Researcher: Which surface of the target does this binder cover? The target is the N-terminal domain-containing protein of a type I restriction enzyme R protein from Pseudomonadota, and the binder is a nanobody.

Modeller: It covers a mostly helical face, together with the loop between two helices and the target's C-terminal end. The patch is mixed: acidic side chains and a lysine lie near leucine, valine, phenylalanine and a tryptophan. Both greasy and charged contacts are therefore possible.

Researcher: These are the two starting sequences, with residues counted sequentially along each chain.
Target: MSESIGGTLNSVTTQQQEPEPAIALVRLLQQHRFDLSTEKHLQAEIEDVLLKAGITFEREKRLSAGDIPDFLVAGGVVVECKIRDKSRKIEVFKQLQRYAQHPSVSAIVLASNMAMGLPPDINGKPVYAASLSRGWI
Starting nanobody: QVKLEESGGGLVQAGGSLRLSCAASGRTDIIFKNGWFRQTPGKERELVAAISASGSYTHYADSVKGRFTISRDNAKSTVYLQMNSLKPEDTAVYYCAARRGFGSDDYWGPGTQVTVSS

Predicted structure:
Amino acid sequence: MSESIGGTLNSVTTQQQEPEPAIALVRLLQQHRFDLSTEKHLQAEIEDVLLKAGITFEREKRLSAGDIPDFLVAGGVVVECKIRDKSRKIEVFKQLQRYAQHPSVSAIVLASNMAMGLPPDINGKPVYAASLSRGWI
Amino acid sequence: QVKLEESGGGLVQAGGSLRLSCAASGRTDIIFKNGWFRQTPGKERELVAAISASGSYTHYADSVKGRFTISRDNAKSTVYLQMNSLKPEDTAVYYCAARRGFGSDDYWGPGTQVTVSS
Repeated sequence: MSESIGGTLNSVTTQQQEPEPAIALVRLLQQHRFDLSTEKHLQAEIEDVLLKAGITFEREKRLSAGDIPDFLVAGGVVVECKIRDKSRKIEVFKQLQRYAQHPSVSAIVLASNMAMGLPPDINGKPVYAASLSRGWI
Repeated sequence: QVKLEESGGGLVQAGGSLRLSCAASGRTDIIFKNGWFRQTPGKERELVAAISASGSYTHYADSVKGRFTISRDNAKSTVYLQMNSLKPEDTAVYYCAARRGFGSDDYWGPGTQVTVSS
């Protein structure tokens, strides 16, 4: 049970300032170049990046009937993949708002090439853009 | 770092087949993606096919889709391009490429000539 082991160790761990998992993930994704032709190819390449980095995640975990993030990374970080000109910005934003409602979500990363303004948080959950670079395609 | 070497090129009649091989040596653990490119004189290299390091997805240029198949054998650190139903337009130098998982560096082989006669 996590409560029985968390007290003192959590306090020490919290005082060792590491980059937030979401910020580290953004930096990792921005170090790579991706196939930006379709969301399915982008998702497959992001999955490969996470696997090679030893990062634990779930693909397309159903948070509710209509809330299925592309990735839920350990610690509750959602990664949602979008390609410029393939999704309307308002619909993307509404989708992120729905993810932010779930207790299992601690942060949101939009992994995309969209020029899209994001608030710094939604429902108390930090929101980041990972601006992706195109590879061979 | 990573060394790539193509083999299997040559002269073939239109409608025929060839299989290209790309053997990788060195730090093959850093490869994120492999690809085959081709180039004709006076033109830029064009991507023909790509495959992820795990083999989980592939991509093909429209001009070769349905005729060419990229595959890999990770135990041999080798990537293949099966070229079927070859056309004179497929005549080119074919280059094997590897993309490193971090940074922007690509690795290239010396190329192998494929010539498709009418």

Modeller: Structures and binding changes alike are computed, the latter by a model that scores predicted interfaces; nothing here is measured. The starting nanobody is the first reference.

Researcher: The first design combines p.Lys33Arg in CDR1 with p.Arg99Ile in CDR3. How does it fare?

Modeller: The pair is predicted to be strongly deleterious, so the reference stays. In the reference, binder Lys33 forms a salt bridge with target Glu45 and packs against target Trp136. Binder Arg99 packs on Gly135 and Trp136 but sits near target Arg33, a like charge. The new design has no dependable predicted placement, so its contacts can't explain the result, and neither substitution can be blamed alone.

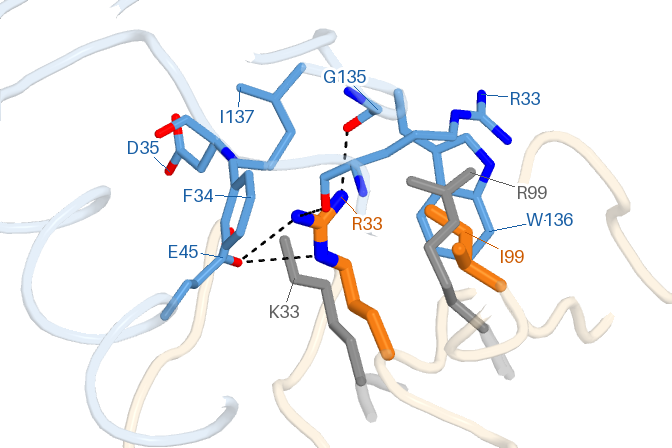
Close-up of p.Lys33Arg and p.Arg99Ile, with the old side chains in gray, the new ones in orange and target residues including Arg33, Glu45 and Trp136 in blue. In every panel, a dashed line is a polar contact in that particular model; the discussion ignores those that don't recur across predictions.

Researcher: Next is p.Gly101Leu, in CDR3.

Modeller: This one is predicted to be beneficial, and it becomes the reference. Gly101 offers only a backbone hydrogen bond to target His32. Leu101 gives that up and packs on Val49 and the Lys52 side chain. Filling a greasy spot with a greasy side chain probably helps. Nearby, binder Phe32 gains contact with target Phe34, and binder Phe102 with Leu28.

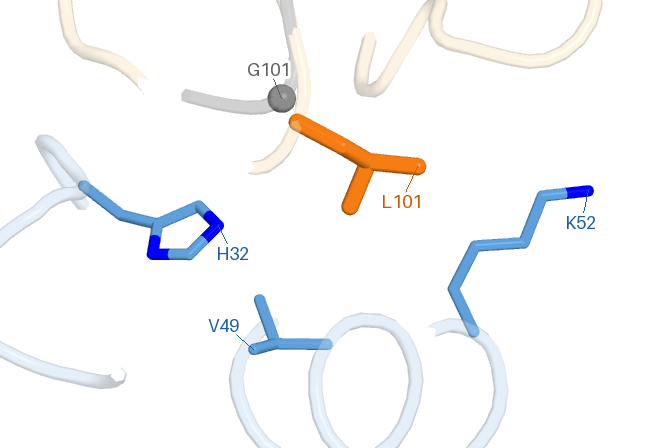
Close-up of p.Gly101Leu with target His32, Val49 and Lys52.

Researcher: With Leu101 in place, what does p.Ser104Pro do, also in CDR3?

Modeller: It is predicted to be deleterious, and the reference is unchanged. Ser104 shares a backbone-to-backbone hydrogen bond with target Gln31 and packs on Arg33. Pro104 loses that bond and keeps only slight contact with either residue. Proline has no backbone N–H and a rigid ring, which may be why this strand of contacts suffers.

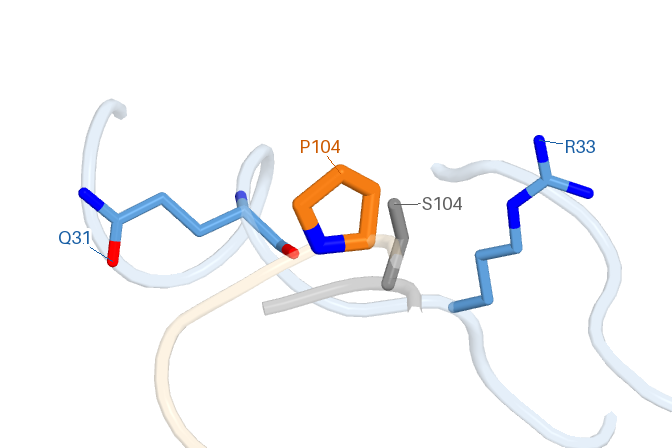
Close-up of p.Ser104Pro with target Gln31 and Arg33.

Researcher: And p.Phe32Tyr in CDR1, which adds just a hydroxyl?

Modeller: Small as it looks, the substitution is predicted to be strongly deleterious; the reference holds. Phe32 packs on target Phe34, Glu45 and Val49. Tyr32 keeps Val49, picks up His32, and its side chain hydrogen-bonds to the backbone of Arg33, but contact with Phe34 and Glu45 goes. The new polar bond apparently doesn't repay the lost packing.

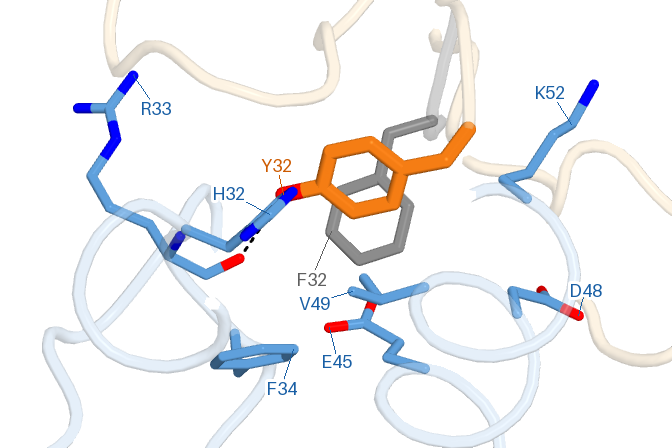
Close-up of p.Phe32Tyr with target residues including Arg33, Phe34, Glu45 and Val49.

Researcher: Consider p.Tyr57Trp in CDR2 together with p.Gly103Arg in CDR3.

Modeller: Together they are predicted to be strongly deleterious, so neither is kept. Tyr57 packs on target His41 and Glu45 and hydrogen-bonds to Glu45. Trp57 retains only the packing on Glu45. Position 103 has little contact with the target before or after. Losing tyrosine's hydroxyl may contribute, but the pair doesn't separate the two effects.

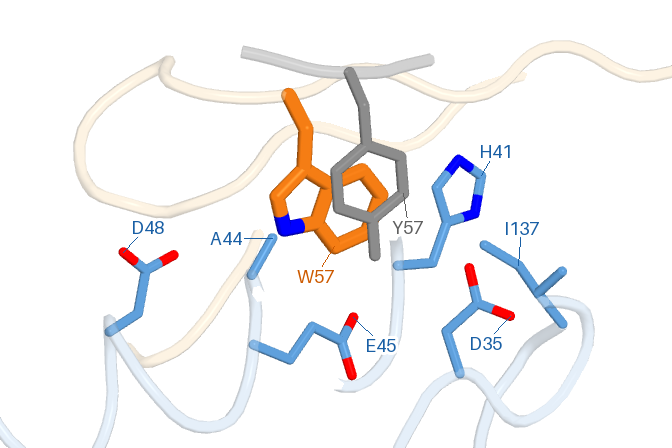
Close-up of p.Tyr57Trp with target residues including His41 and Glu45.

Researcher: What about p.Ala50Ile in CDR2?

Modeller: The prediction is beneficial, and Ile50 joins Leu101 in the reference. Ala50 packs on target Trp136 alone; Ile50 reaches Ile137 as well. A larger hydrophobic side chain plausibly covers more of this greasy C-terminal end. Binder Leu47 loses its contact with Trp136, a cost that seems to be outweighed.

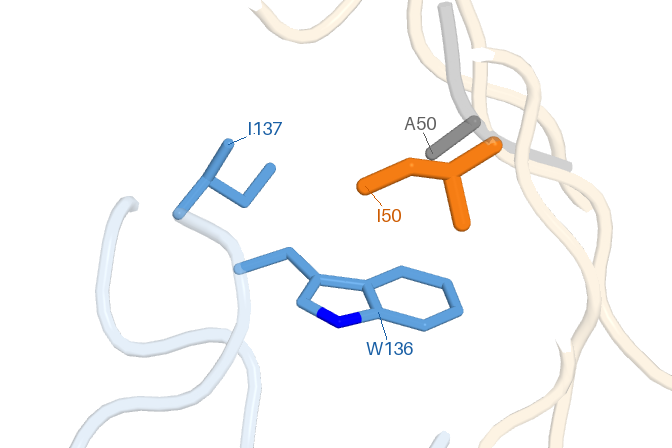
Close-up of p.Ala50Ile with target Trp136 and Ile137.

Researcher: On that reference, p.Phe32Tyr returns, now alongside p.Lys33Tyr.

Modeller: The double substitution is predicted to be strongly deleterious and is dropped. The reference has Phe32 packed among target His32, Phe34, Glu45 and Val49, while Lys33 pairs with Glu45 and packs on Trp136. No reliable pose emerges for the new design, so its contacts can't be compared. Tyr33 would lack the positive charge that answers Glu45, a possible factor, though its share of the loss is unknown.

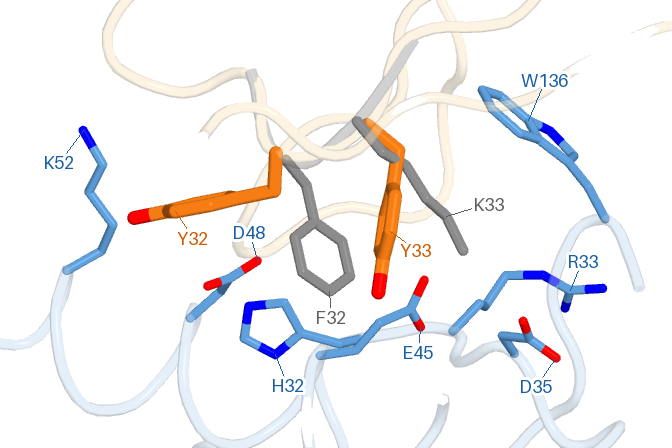
Close-up of p.Phe32Tyr and p.Lys33Tyr, laid onto the earlier design's pose, with target residues including Glu45 and Trp136.

Researcher: Does p.Leu101Gly, which puts the original glycine back, matter now that Ile50 is present?

Modeller: Yes: it is predicted to be strongly deleterious, and Leu101 stays. Gly101 recovers the backbone hydrogen bond to target His32 but gives up packing on Val49 and Lys52. Binder Phe32 also loses Phe34. The side chain's hydrophobic bulk seems to be worth more than the backbone bond.

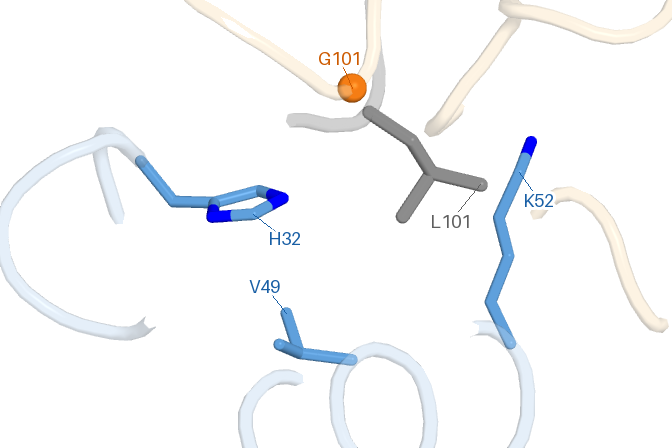
Close-up of p.Leu101Gly with target His32, Val49 and Lys52.

Researcher: Then p.Ile50Ala in CDR2, paired with p.Arg100Gly in CDR3?

Modeller: A strongly deleterious effect is predicted for the pair, leaving the reference as it was. Ala50 keeps target Trp136 but loses Ile137, the reverse of the earlier gain. Arg100 has only a marginal contact with His32, and Gly100 has none that lasts. Less hydrophobic cover at position 50 is a likely contributor, but the glycine could matter too.

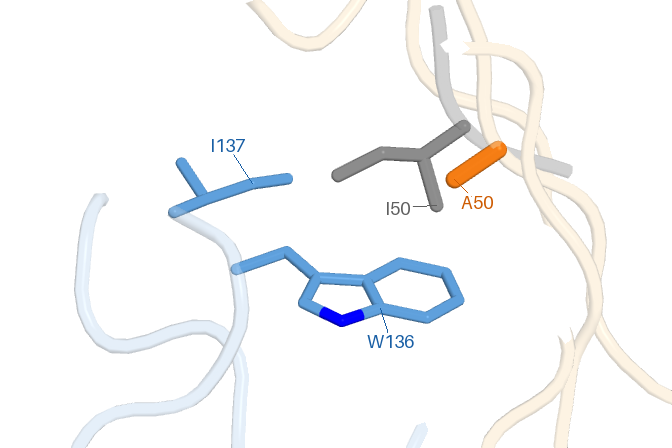
Close-up of p.Ile50Ala with target Trp136 and Ile137.

Researcher: Now p.Asp106Arg, near the end of CDR3.

Modeller: That substitution is predicted to be strongly deleterious, and Asp106 remains. Asp106 hydrogen-bonds to target Trp136 and packs on it; in the starting design it also formed a salt bridge with target Arg33. The arginine version yields no trustworthy pose. Swapping a negative charge for a positive one near Arg33 probably introduces repulsion.

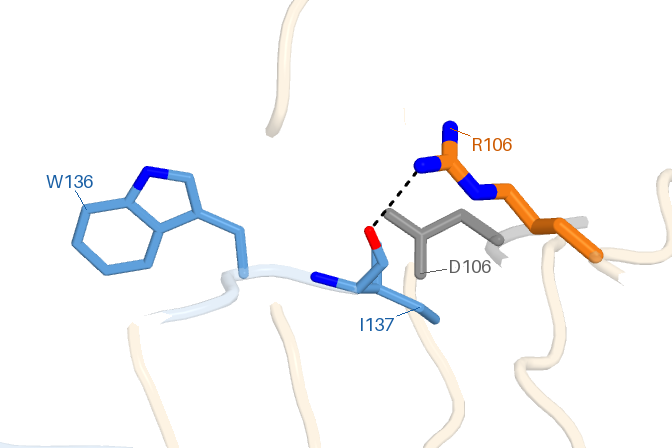
Close-up of p.Asp106Arg with target Trp136 and Ile137.

Researcher: Two neighbours in CDR2 change together: p.Ser52Gly and p.Ala53Val.

Modeller: As a pair they are predicted to be beneficial, and both enter the reference. Residue 52 only grazes target Asp48 in either form. Ala53 has no lasting contact, whereas Val53 packs on Asp48 and the Lys52 side chain. Binder Ser54 also gains a hydrogen bond to Asp48. Valine's extra bulk may account for the new packing, but the benefit belongs to the pair.

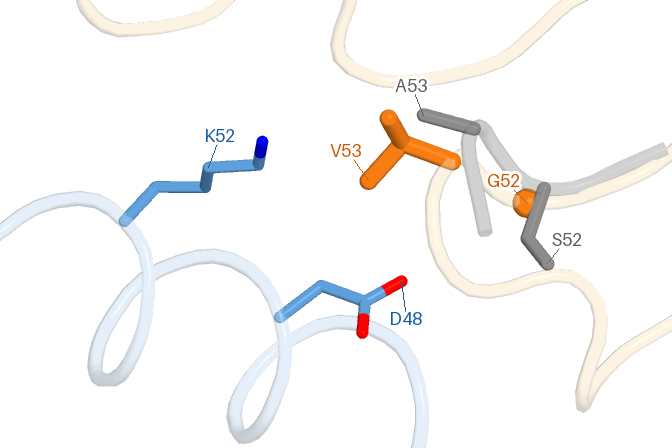
Close-up of p.Ser52Gly and p.Ala53Val with target Asp48 and Lys52.

Researcher: How does that reference tolerate p.Phe102Pro in CDR3?

Modeller: Poorly; the substitution is predicted to be strongly deleterious and isn't adopted. Phe102 packs on target Leu28, His32, Lys52 and Ala53, and its backbone hydrogen-bonds to His32. Pro102 merely grazes Gln31. New backbone bonds from binder Asp29 and Ile31 to Lys52 don't compensate. The likeliest reason is the loss of a large aromatic side chain from a broad contact area.

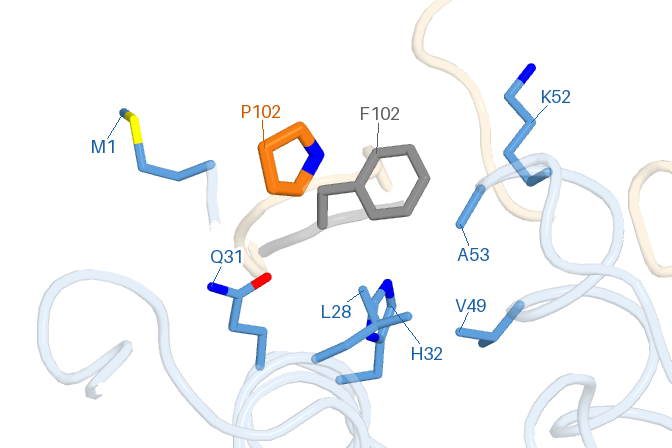
Close-up of p.Phe102Pro with target residues including Leu28, His32, Lys52 and Ala53.

Researcher: And p.Asn34Met in CDR1 with p.Arg99Gln in CDR3?

Modeller: The combination is predicted to be deleterious, so the reference stands. The contacts don't readily say why. Gln99 removes the like charge near target Arg33, hydrogen-bonds to that residue's backbone and still packs on Arg33 and Trp136. Residue 34 only grazes Trp136 in both forms. Binder Leu101 does lose Val49, but whether that decides the result is unclear.

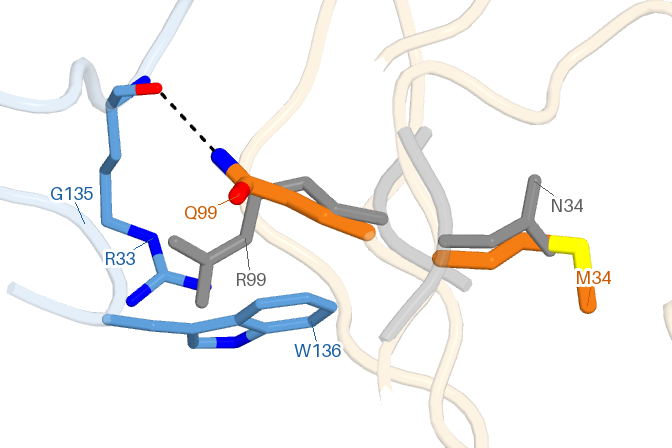
Close-up of p.Asn34Met and p.Arg99Gln with target Arg33, Gly135 and Trp136.

Researcher: Try p.Leu101Gly once more, now with Gly52 and Val53 present.

Modeller: Again it is predicted to be strongly deleterious, and Leu101 is kept. The exchange is the familiar one: a backbone hydrogen bond to target His32 in return for packing on Val49 and Lys52. Binder Phe32 loses Phe34, Val53 loses Lys52 and Phe102 loses Leu28. The leucine may help its neighbours to stay packed.

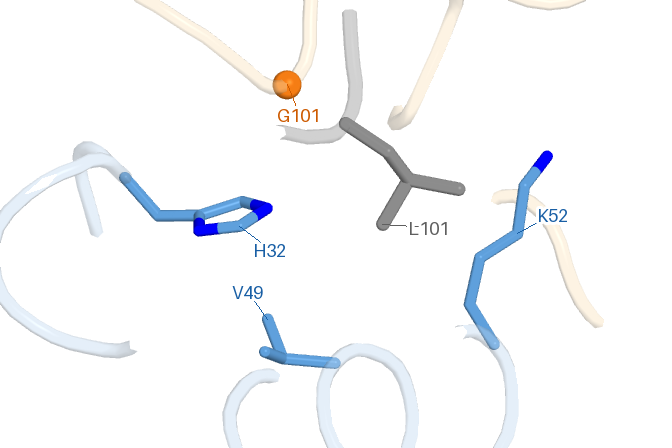
Close-up of p.Leu101Gly in the updated reference, with target His32, Val49 and Lys52.

Researcher: What of p.Gly35Trp in CDR1 with p.Phe102Thr in CDR3?

Modeller: This pair is predicted to be strongly deleterious, and the reference is retained. Trp35 gains packing on target Ile137, but Thr102 keeps none of Phe102's contacts with Leu28, His32, Lys52 and Ala53. The whole pose shifts, and binder Phe32 loses His32, Phe34 and Glu45. Small, polar threonine is a poor stand-in for phenylalanine's packing, though Trp35 may share the blame.

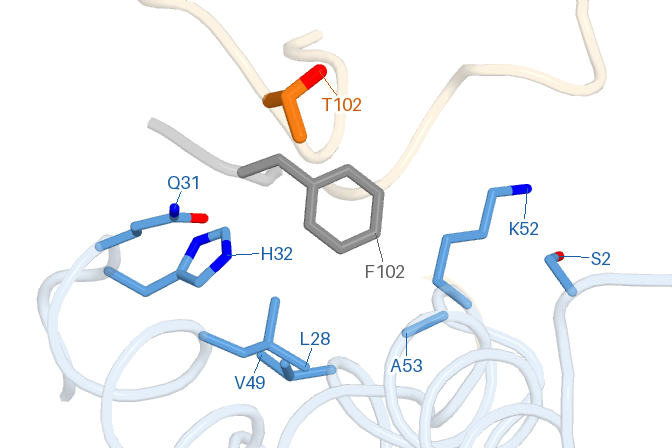
Close-up of p.Phe102Thr with target residues including Leu28, His32, Lys52 and Ala53.

Researcher: Which design is the overall best, then?

Modeller: The reference carrying p.Gly101Leu, p.Ala50Ile, p.Ser52Gly and p.Ala53Val. Against the starting nanobody, it is predicted to be strongly beneficial, with a confident modelled interface.
Best design: QVKLEESGGGLVQAGGSLRLSCAASGRTDIIFKNGWFRQTPGKERELVAIIGVSGSYTHYADSVKGRFTISRDNAKSTVYLQMNSLKPEDTAVYYCAARRLFGSDDYWGPGTQVTVSS

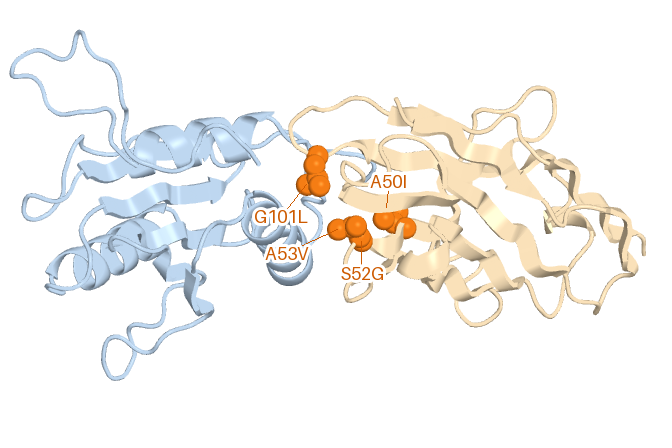
The whole final complex, with the target in pale blue, the binder in pale orange and the side chains that differ from the start as orange spheres.

Researcher: What does this target want from a binder?

Modeller: The predictions favor hydrophobic side chains at the centre. Position 101 wants leucine against target Val49 and Lys52; glycine loses there twice. Position 102 wants phenylalanine: proline fails alone, and threonine fails in a pair. Position 32 also favors phenylalanine, since even tyrosine's extra hydroxyl is costly.

At the edge, isoleucine at position 50 suits target Trp136 and Ile137. Valine at 53 looks useful beside Asp48 and Lys52, though it was tested only with Gly52.

Charge should complement the target. Keep Asp106 near Arg33 and Trp136, and avoid arginine there. Lys33 matches Glu45; its arginine and tyrosine replacements fail only in pairs, so that lesson is tentative. So is the case for Tyr57, which contacts Asp35, His41 and Glu45. Avoid proline at 104. Position 99 remains open: arginine sits near a like charge, yet neither paired replacement is predicted to improve binding.